# A minibinder for a Myxococcales STAS domain

The target is a STAS domain-containing protein from a Myxococcales bacterium.

Target sequence: MNELDFKADEFEVAANRDGEELLLRTSGTADARVEPDLAALLDRVHVRVLGDGIRRVIVDLRELEFMNSSCFKGFVTWIVRVRRLPEPEQYHIRFRPSAQHHWQKRSLHAISYFGGELVTIEGT

Starting binder sequence: NEEAERVLNQIMEVINPFVQRGDELEEEEEEVSEEEFEEQEARNLAEFRRRMPPLLQRLIEVMDQQ

Predicted complex (target, then binder):
């Protein structure tokens, strides 16, 4: 899964596949400096999920301390791309928020609007 | 696509108060009462509910034009 991993000085994504699920474990600080890399990573995830028949992507945010609005734009774009797929090709996105970073829940509820039934937020 | 990007930026204007709210609160929490916070949150949510449905529909339309 190394093509789906990303590591920078203050931000990291580690990908692990388990059957029909792909786990993206995020940590650190996602700001404007990593926004293009995050967008590119999400593009690679999208292609890989469709190519490998993965049915759900879990985005684990429990170790993510900060994410700015430009990085949120990447997630909105990704969610809308999935929503525009033909229904049999649509996959589910599940966000796993941190219990300690309360900003995440409000932000995730706002962006989950774009996914309809395709996006869930754990603990809600 | 320039129009898709423009629509997406308008969407982010509606979302930004929820994303940046945490950052602002951590710096201004001592100066903002709980009542003021709740009033601002209610205004942000009302703006979201009003603006977001047409913006999402417009984004989908623009993306489908490709």
């Amino acid at each position: 899964m190394n093509e789906l991993d990303f590591k920078a000085d203050e931000f990291e994504v580690a990908a692990n596949r388990d059957g029909e699920e792909l786990l993206l474990r995020t940590s650190g600080t996602a700001d404007a400096r990593v926004e293009p890399d995050l967008a590119a990573l999400l593009d690679r995830v999208h292609v890989r999920v469709l190519g490998d028949g993965i049915r759900r992507v879990i985005v684990d945010l429990r170790e993510l301390e900060f994410m700015n609005s430009s990085c949120f734009k990447g997630f909105v774009t990704w969610i809308v791309r999935v929503r525009r797929l033909p229904e049999p090709e649509q996959y589910h996105i599940r966000f796993r928020p941190s219990a300690q970073h309360h900003w995440q829940k409000r932000s995730l509820h706002a962006i989950s609007y774009f996914g309809g039934e395709l996006v869930t937020i754990e603990g809600t | 696509n320039e129009e898709a990007e423009r629509v997406l930026n308008q969407i982010m204007e509606v979302i930004n108060p929820f994303v940046q709210r945490g950052d602002e609160l951590e710096e201004e929490e001592e100066e903002v009462s709980e009542e003021e916070f709740e009033e601002q949150e209610a205004r942000n949510l009302a703006e979201f509910r009003r603006r977001m449905p047409p913006l999402l529909q417009r984004l989908i339309e623009v993306m489908d034009q490709q």

Every structure and binding outcome described here comes from computational prediction, not from measurement.

## Binder positions near target F66, F114 and R106

The first variant makes the edit D23N in helix 1 of the binder. Its predicted grip neither tightens nor loosens relative to the parent sequence, meaning the best design so far, here the starting binder. D23 lies against target F66, whereas the uncharged N23 only grazes target W103 and R106. Binder I15 and F18 gain contacts while V19 loses some, with no net benefit, and the edit is not kept.

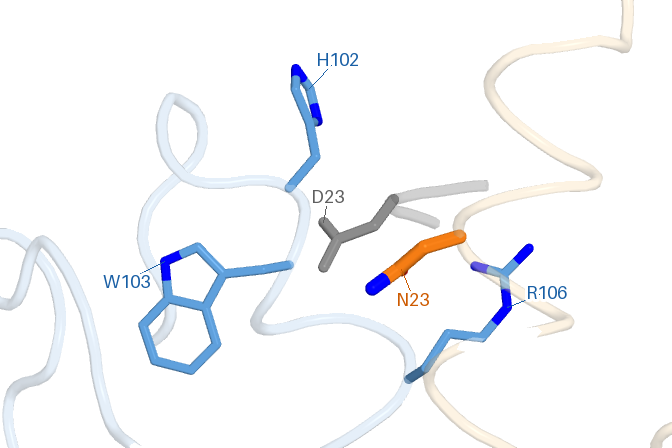
D23N near target H102, W103 and R106, with the old side chain overlaid in gray, the new one in orange and target residues in blue. These views use one predicted model apiece and draw its polar contacts as dashes; some don't hold up in repeat predictions, and the text doesn't count them.

The next variant combines I11W, D23M and M52L. The bottom line is poorer predicted binding. In the parent sequence, I11 meets target F114, D23 meets target F66, and M52 meets target Y113 and F114. The variant cannot be placed reliably on the target and is dropped. Reshaping the side chains around target F114 may spoil the fit, but no single edit can be blamed.

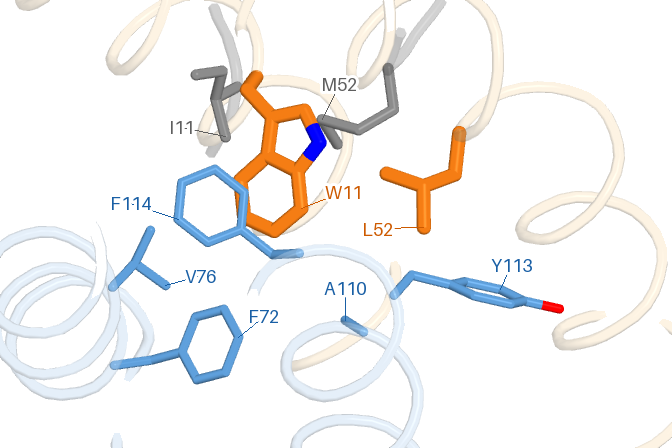
I11W and M52L with target F72, V76, A110, Y113 and F114.

Pairing I11P with F37L is predicted to reduce affinity. Before the edits, I11 rests on target F114 and F37 only brushes target R106; afterward, no dependable binding arrangement emerges. Proline lacks the backbone NH that a helix uses for hydrogen bonding, so distortion of helix 1 is a plausible, unproven cause. Neither edit is retained.

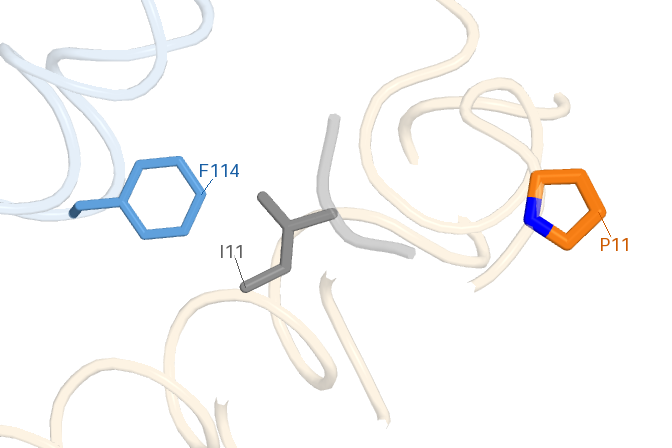
I11P overlaid on the parent sequence's pose, beside target F114.

With F37Y, the modelled grip on the target is about the same. The glancing contact of F37 with target R106 gives way to a tyrosine with no consistent partner. This helix 2 position seems to contribute little to recognition, and the parent sequence stands.

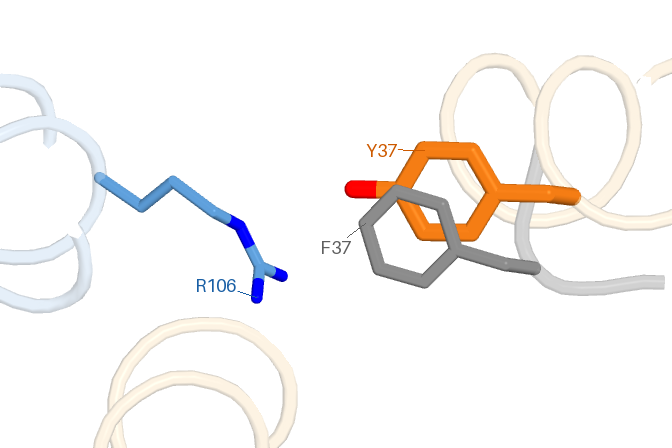
F37Y with target R106.

## The later turns of helix 1 and the loop

Bottom line on V19Y with P53N: poorer predicted binding. Binder V19 sits against target N68, S69 and F72, while P53 lightly touches target Y113. The variant has no well-defined position on the target and is discarded. Tyrosine may be too large for the valine's space, or losing proline may alter the backbone of helix 2.

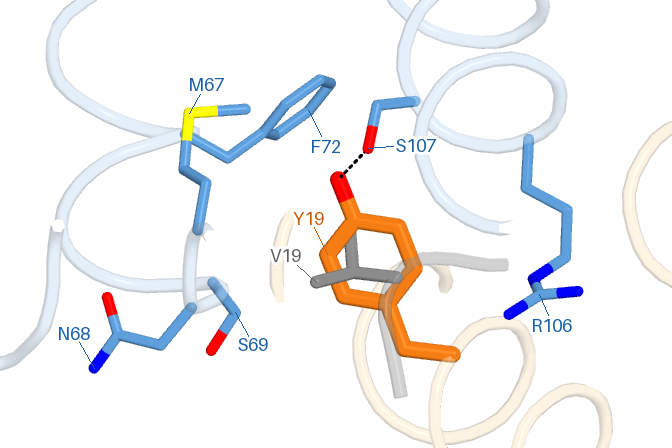
V19Y among target M67, N68, S69, F72, R106 and S107.

For the binder in complex with the target, F18E is a predicted affinity-reducing change. F18 leans on target R106 and makes a backbone hydrogen bond with target S107. Glutamate could in principle pair with the arginine, yet no reliable complex is obtained. The ring probably supplies a packing surface that a carboxylate cannot replace, and F18 stays.

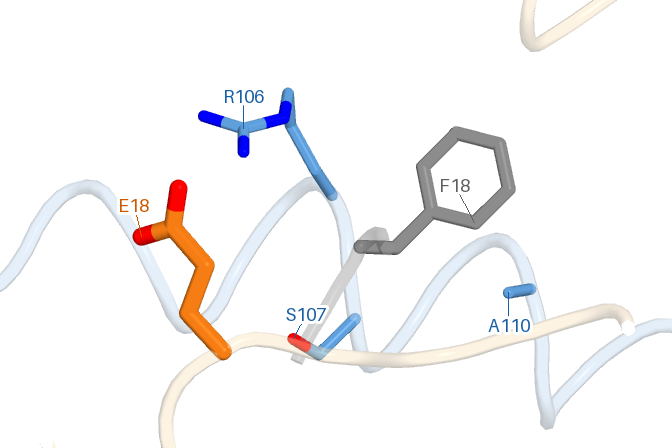
F18E overlaid on the parent sequence's pose, with target R106, S107 and A110.

The computed grip of the V32T variant neither tightens nor loosens. The edit swaps a methyl group for a hydroxyl in the binder's loop, where neither residue makes lasting contact with the target. It is not carried forward.

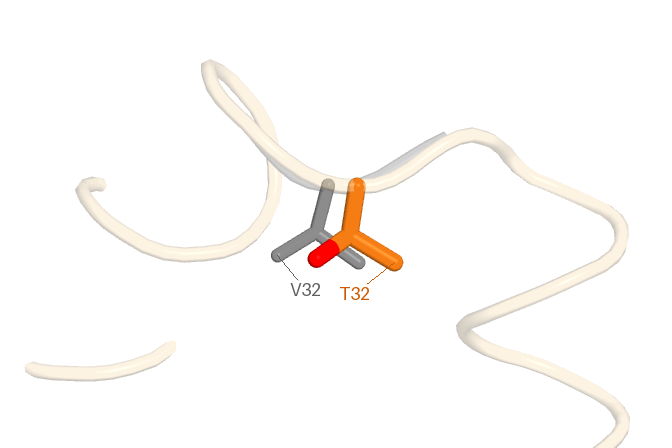
V32T with the old binder overlaid on the new pose and no target residue close enough to show.

For G22H, the bottom line is that predicted binding is essentially unaffected. Glycine scarcely reaches target R106, while histidine both lies against it and hydrogen-bonds to it. Elsewhere, binder I15 gains contact with target A110, but binder V19 leaves target S69 and F72. The gains and losses may cancel, and the parent sequence is unchanged.

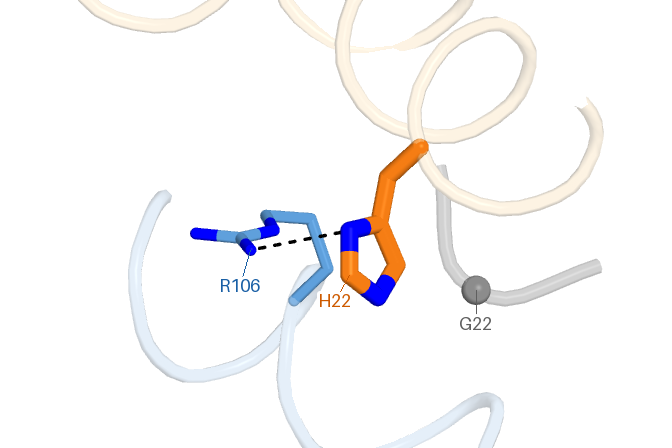
G22H beside target R106, with the old binder overlaid on the new pose.

## The end of helix 2, facing target R84 and Y113

D64A is an affinity-enhancing change in the prediction. It removes a salt bridge to target R84, leaving an alanine that hardly touches the arginine, so the local contacts do not explain the gain. Farther away, binder I15 picks up target F72 and A110, and binder F18 picks up target H109. Binder R21 is no longer near the like-charged target R106, while binder V19 loses target S69 and F72. The same shifts accompany the neutral D23N, however, so they are not a sufficient explanation either. D64A enters the parent sequence.

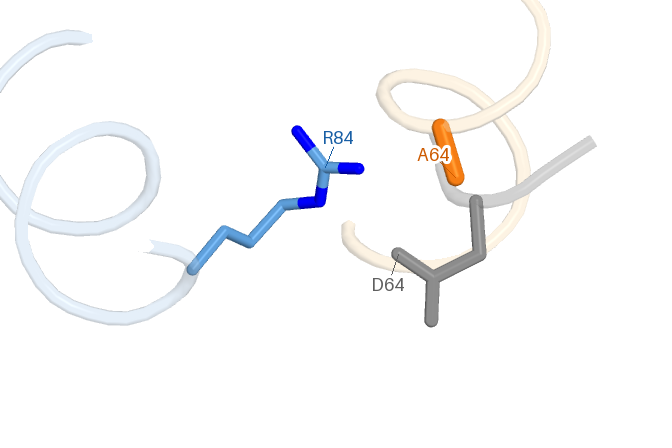
D64A with target R84.

With P53L, L56Y and A64V together, the predicted grip loosens. In the parent sequence, P53 now lies on target Y113, L56 on target Y113 and F114, and A64 just reaches target R84. The variant yields no trustworthy complex and is set aside. Each edit adds bulk, so crowding is possible, though their effects cannot be separated.

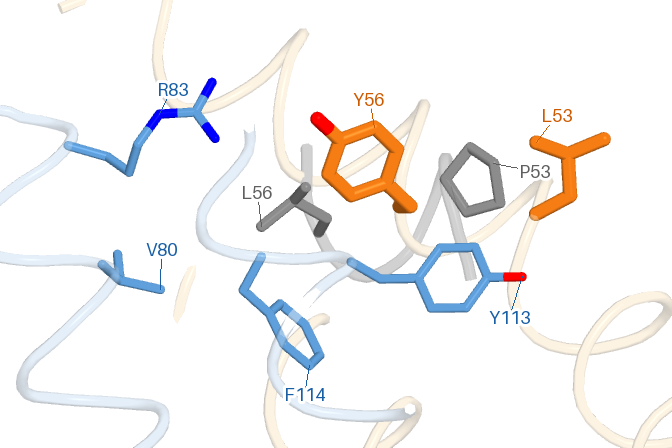
L56Y and P53L with target V80, R83, Y113 and F114.

Bottom line on G22W with L56H: greatly improved predicted binding. Where glycine barely reaches target R106, tryptophan spreads across target R106 and H109. Its broad indole ring is well suited to the flat side-chain groups of arginine and histidine. H56 keeps the leucine's contacts with target Y113 and F114.

The gain comes even though binder I15 loses target F72 and F114, binder F18 loses target R106, and binder E5 approaches the like-charged target E35. The added surface at position 22 is an appealing explanation, with the smaller histidine of G22H perhaps covering too little, but neither edit is tested alone. Both join the parent sequence.

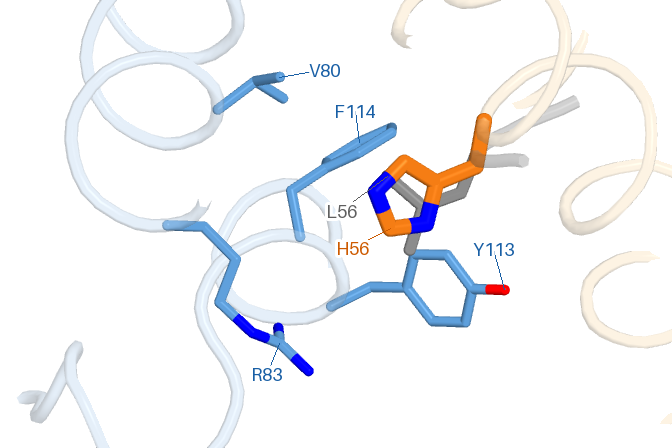
L56H with target V80, R83, Y113 and F114.

## Contacts with target R106, K73 and H109

For the modelled complex, E26Q is a strongly affinity-reducing change. In the current parent sequence, E26 on helix 1 forms a salt bridge with target R106. Glutamine has nearly the same shape but no charge, and the variant finds no reliable placement. This suggests that the charge itself matters, and E26 is retained.

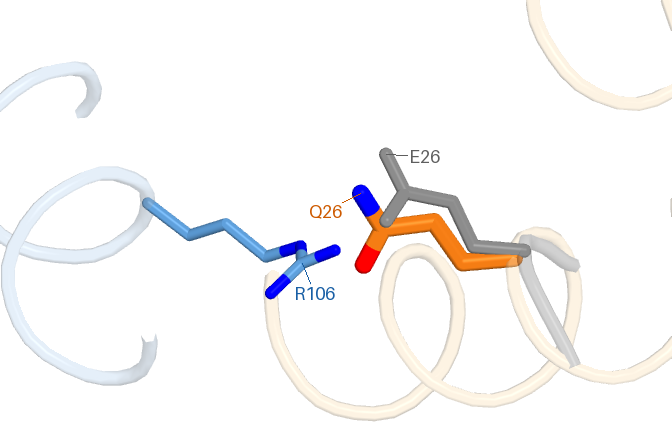
E26Q overlaid on the parent sequence's pose, beside target R106.

The predicted grip of the L8F variant loosens sharply. Binder L8 fits against target K73 and V76, where leucine can match the hydrocarbon stem of the lysine and the methyl groups of the valine. With phenylalanine, the complex is no longer modelled with confidence. Both residues are hydrophobic, so size or shape is the likelier problem. The edit is rejected.

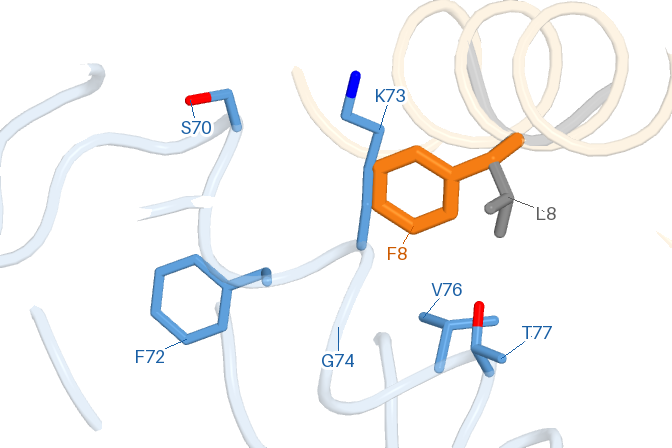
L8F overlaid on the parent sequence's pose, with target residues including F72, K73, V76 and T77.

For L45E, the bottom line is improved predicted binding. L45 on helix 2 has no persistent partner on the target, whereas glutamate hydrogen-bonds to target H109. Binder F18 also gains contact with that histidine. The imidazole ring seems to benefit from having both a polar partner and a nonpolar neighbour, and L45E is carried forward.

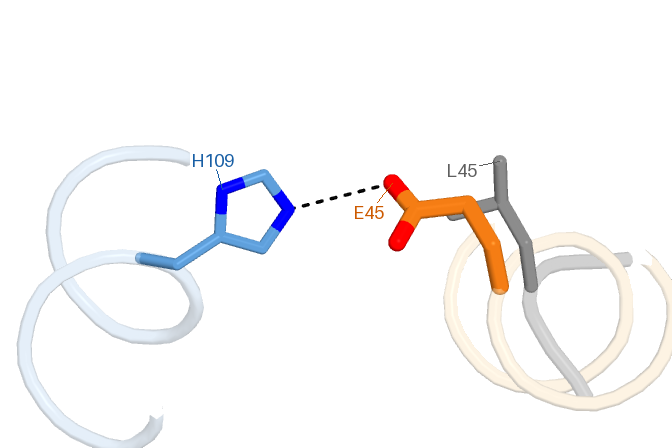
L45E with target H109.

## Along the target surface from S69 to R84, and across to R106

I60V is computed to be affinity-neutral. Isoleucine skims target V80 and R84, and the smaller valine settles against target R84. This modest rearrangement brings no clear advantage, so the parent sequence keeps I60.

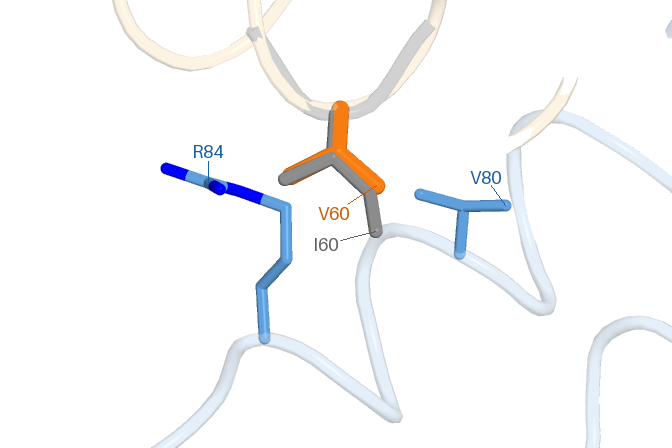
I60V with target V80 and R84.

With A4K, M12I and E41L together, the predicted grip tightens. The long side chain of K4 reaches target T77, where alanine has no stable contact. I12 preserves the methionine's contacts with target S69, F72 and K73, and position 41 has no steady partner before or after. Binder N16 also gains a hydrogen bond to target S69. Helix 1 may be better seated, although the credit belongs to the edits as a group. All three are adopted.

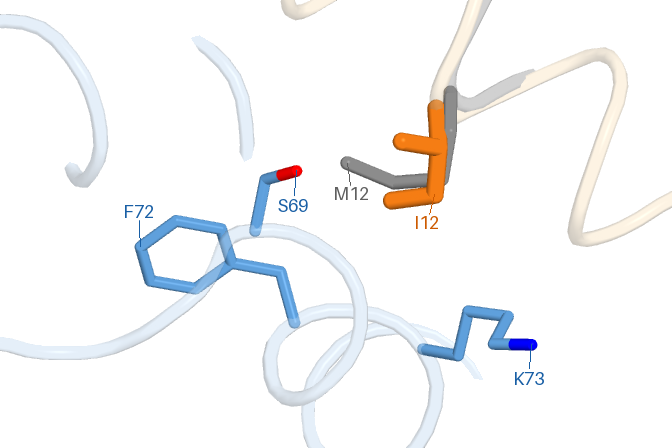
M12I with target S69, F72 and K73.

Bottom line on D23Y: predicted binding is about the same. In this parent sequence, D23 lies against target R106 and forms a salt bridge with it; tyrosine keeps the packing but loses the bridge. Unlike the charge at binder position 26, this one appears dispensable, in line with the earlier D23N result. The edit is not kept.

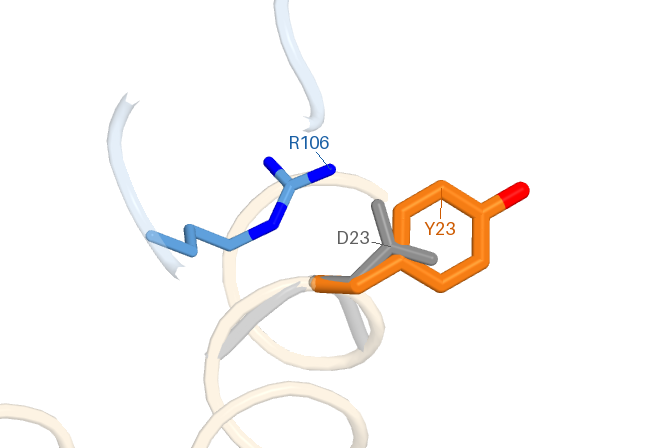
D23Y with target R106.

For the binder in complex with the target, L8Y is predicted to reduce affinity severely. The leucine's contacts with target K73 and V76 vanish, and tyrosine finds no steady replacement. The hydrogen bond from binder N16 to target S69 is also lost, and separating binder E5 from target E35 does not compensate. Together with L8F, this suggests that an aromatic ring does not fit here, so L8 remains.

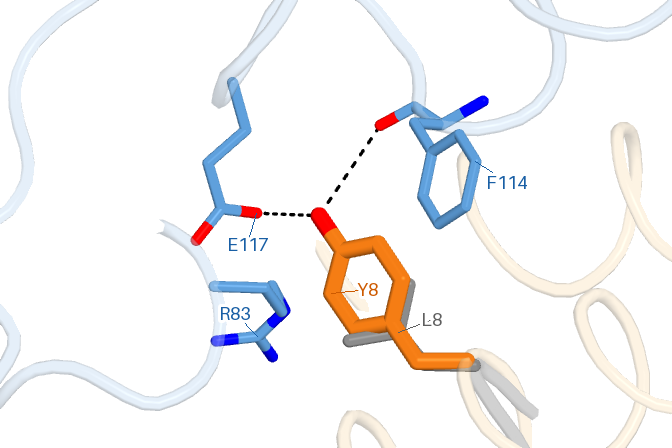
L8Y with target R83, F114 and E117, the old binder overlaid on the new pose.

## The whole interface

The best design carries A4K, M12I, G22W, E41L, L45E, L56H and D64A. Its interface is modelled with confidence, and it is predicted to bind far better than the starting binder.

Final binder sequence: NEEKERVLNQIIEVINPFVQRWDELEEEEEEVSEEEFEEQLARNEAEFRRRMPPLHQRLIEVMAQQ

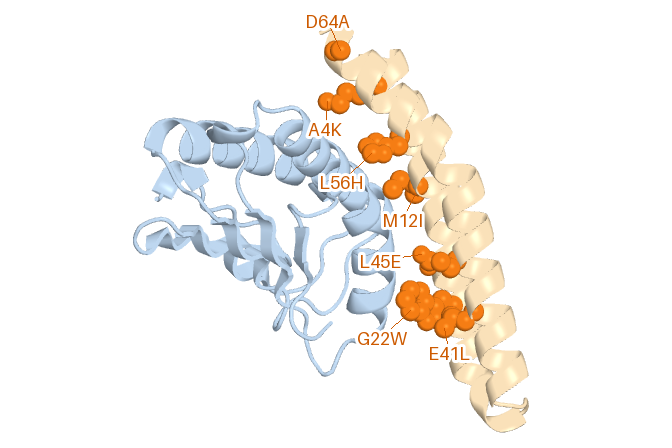
The final complex, with the target in pale blue, the binder in pale orange and side chains that differ from the start as orange spheres.

Along the target helix bearing S69, F72, K73 and V76, the predictions favor aliphatic binder side chains: leucine at position 8, and isoleucine or methionine at 12. Polar contacts flank them, with binder E5 and N9 engaging target K73 and binder N16 engaging target S69. The target patch of A110, Y113 and F114 is covered by mostly nonpolar binder residues, namely I11, I15, F48, M52, P53 and H56, while binder M63 lies on target V80 and R81.

Around target R106 and H109, the predictions favor rings combined with acids. The binder supplies phenylalanine at 18, tryptophan at 22 (supported only jointly with H56), glutamate at 26 for the arginine and glutamate at 45 for the histidine. Not every salt bridge helps, since the charge at binder position 23 is optional and alanine is preferred to aspartate at 64.

The clearest things to avoid, by these predictions, are phenylalanine or tyrosine at binder position 8, loss of charge at 26 and an acid in place of F18. Proline at 11 and bulkier residues at 11, 19, 53 or 56 also call for caution, though they fare poorly only in combinations that leave the cause open.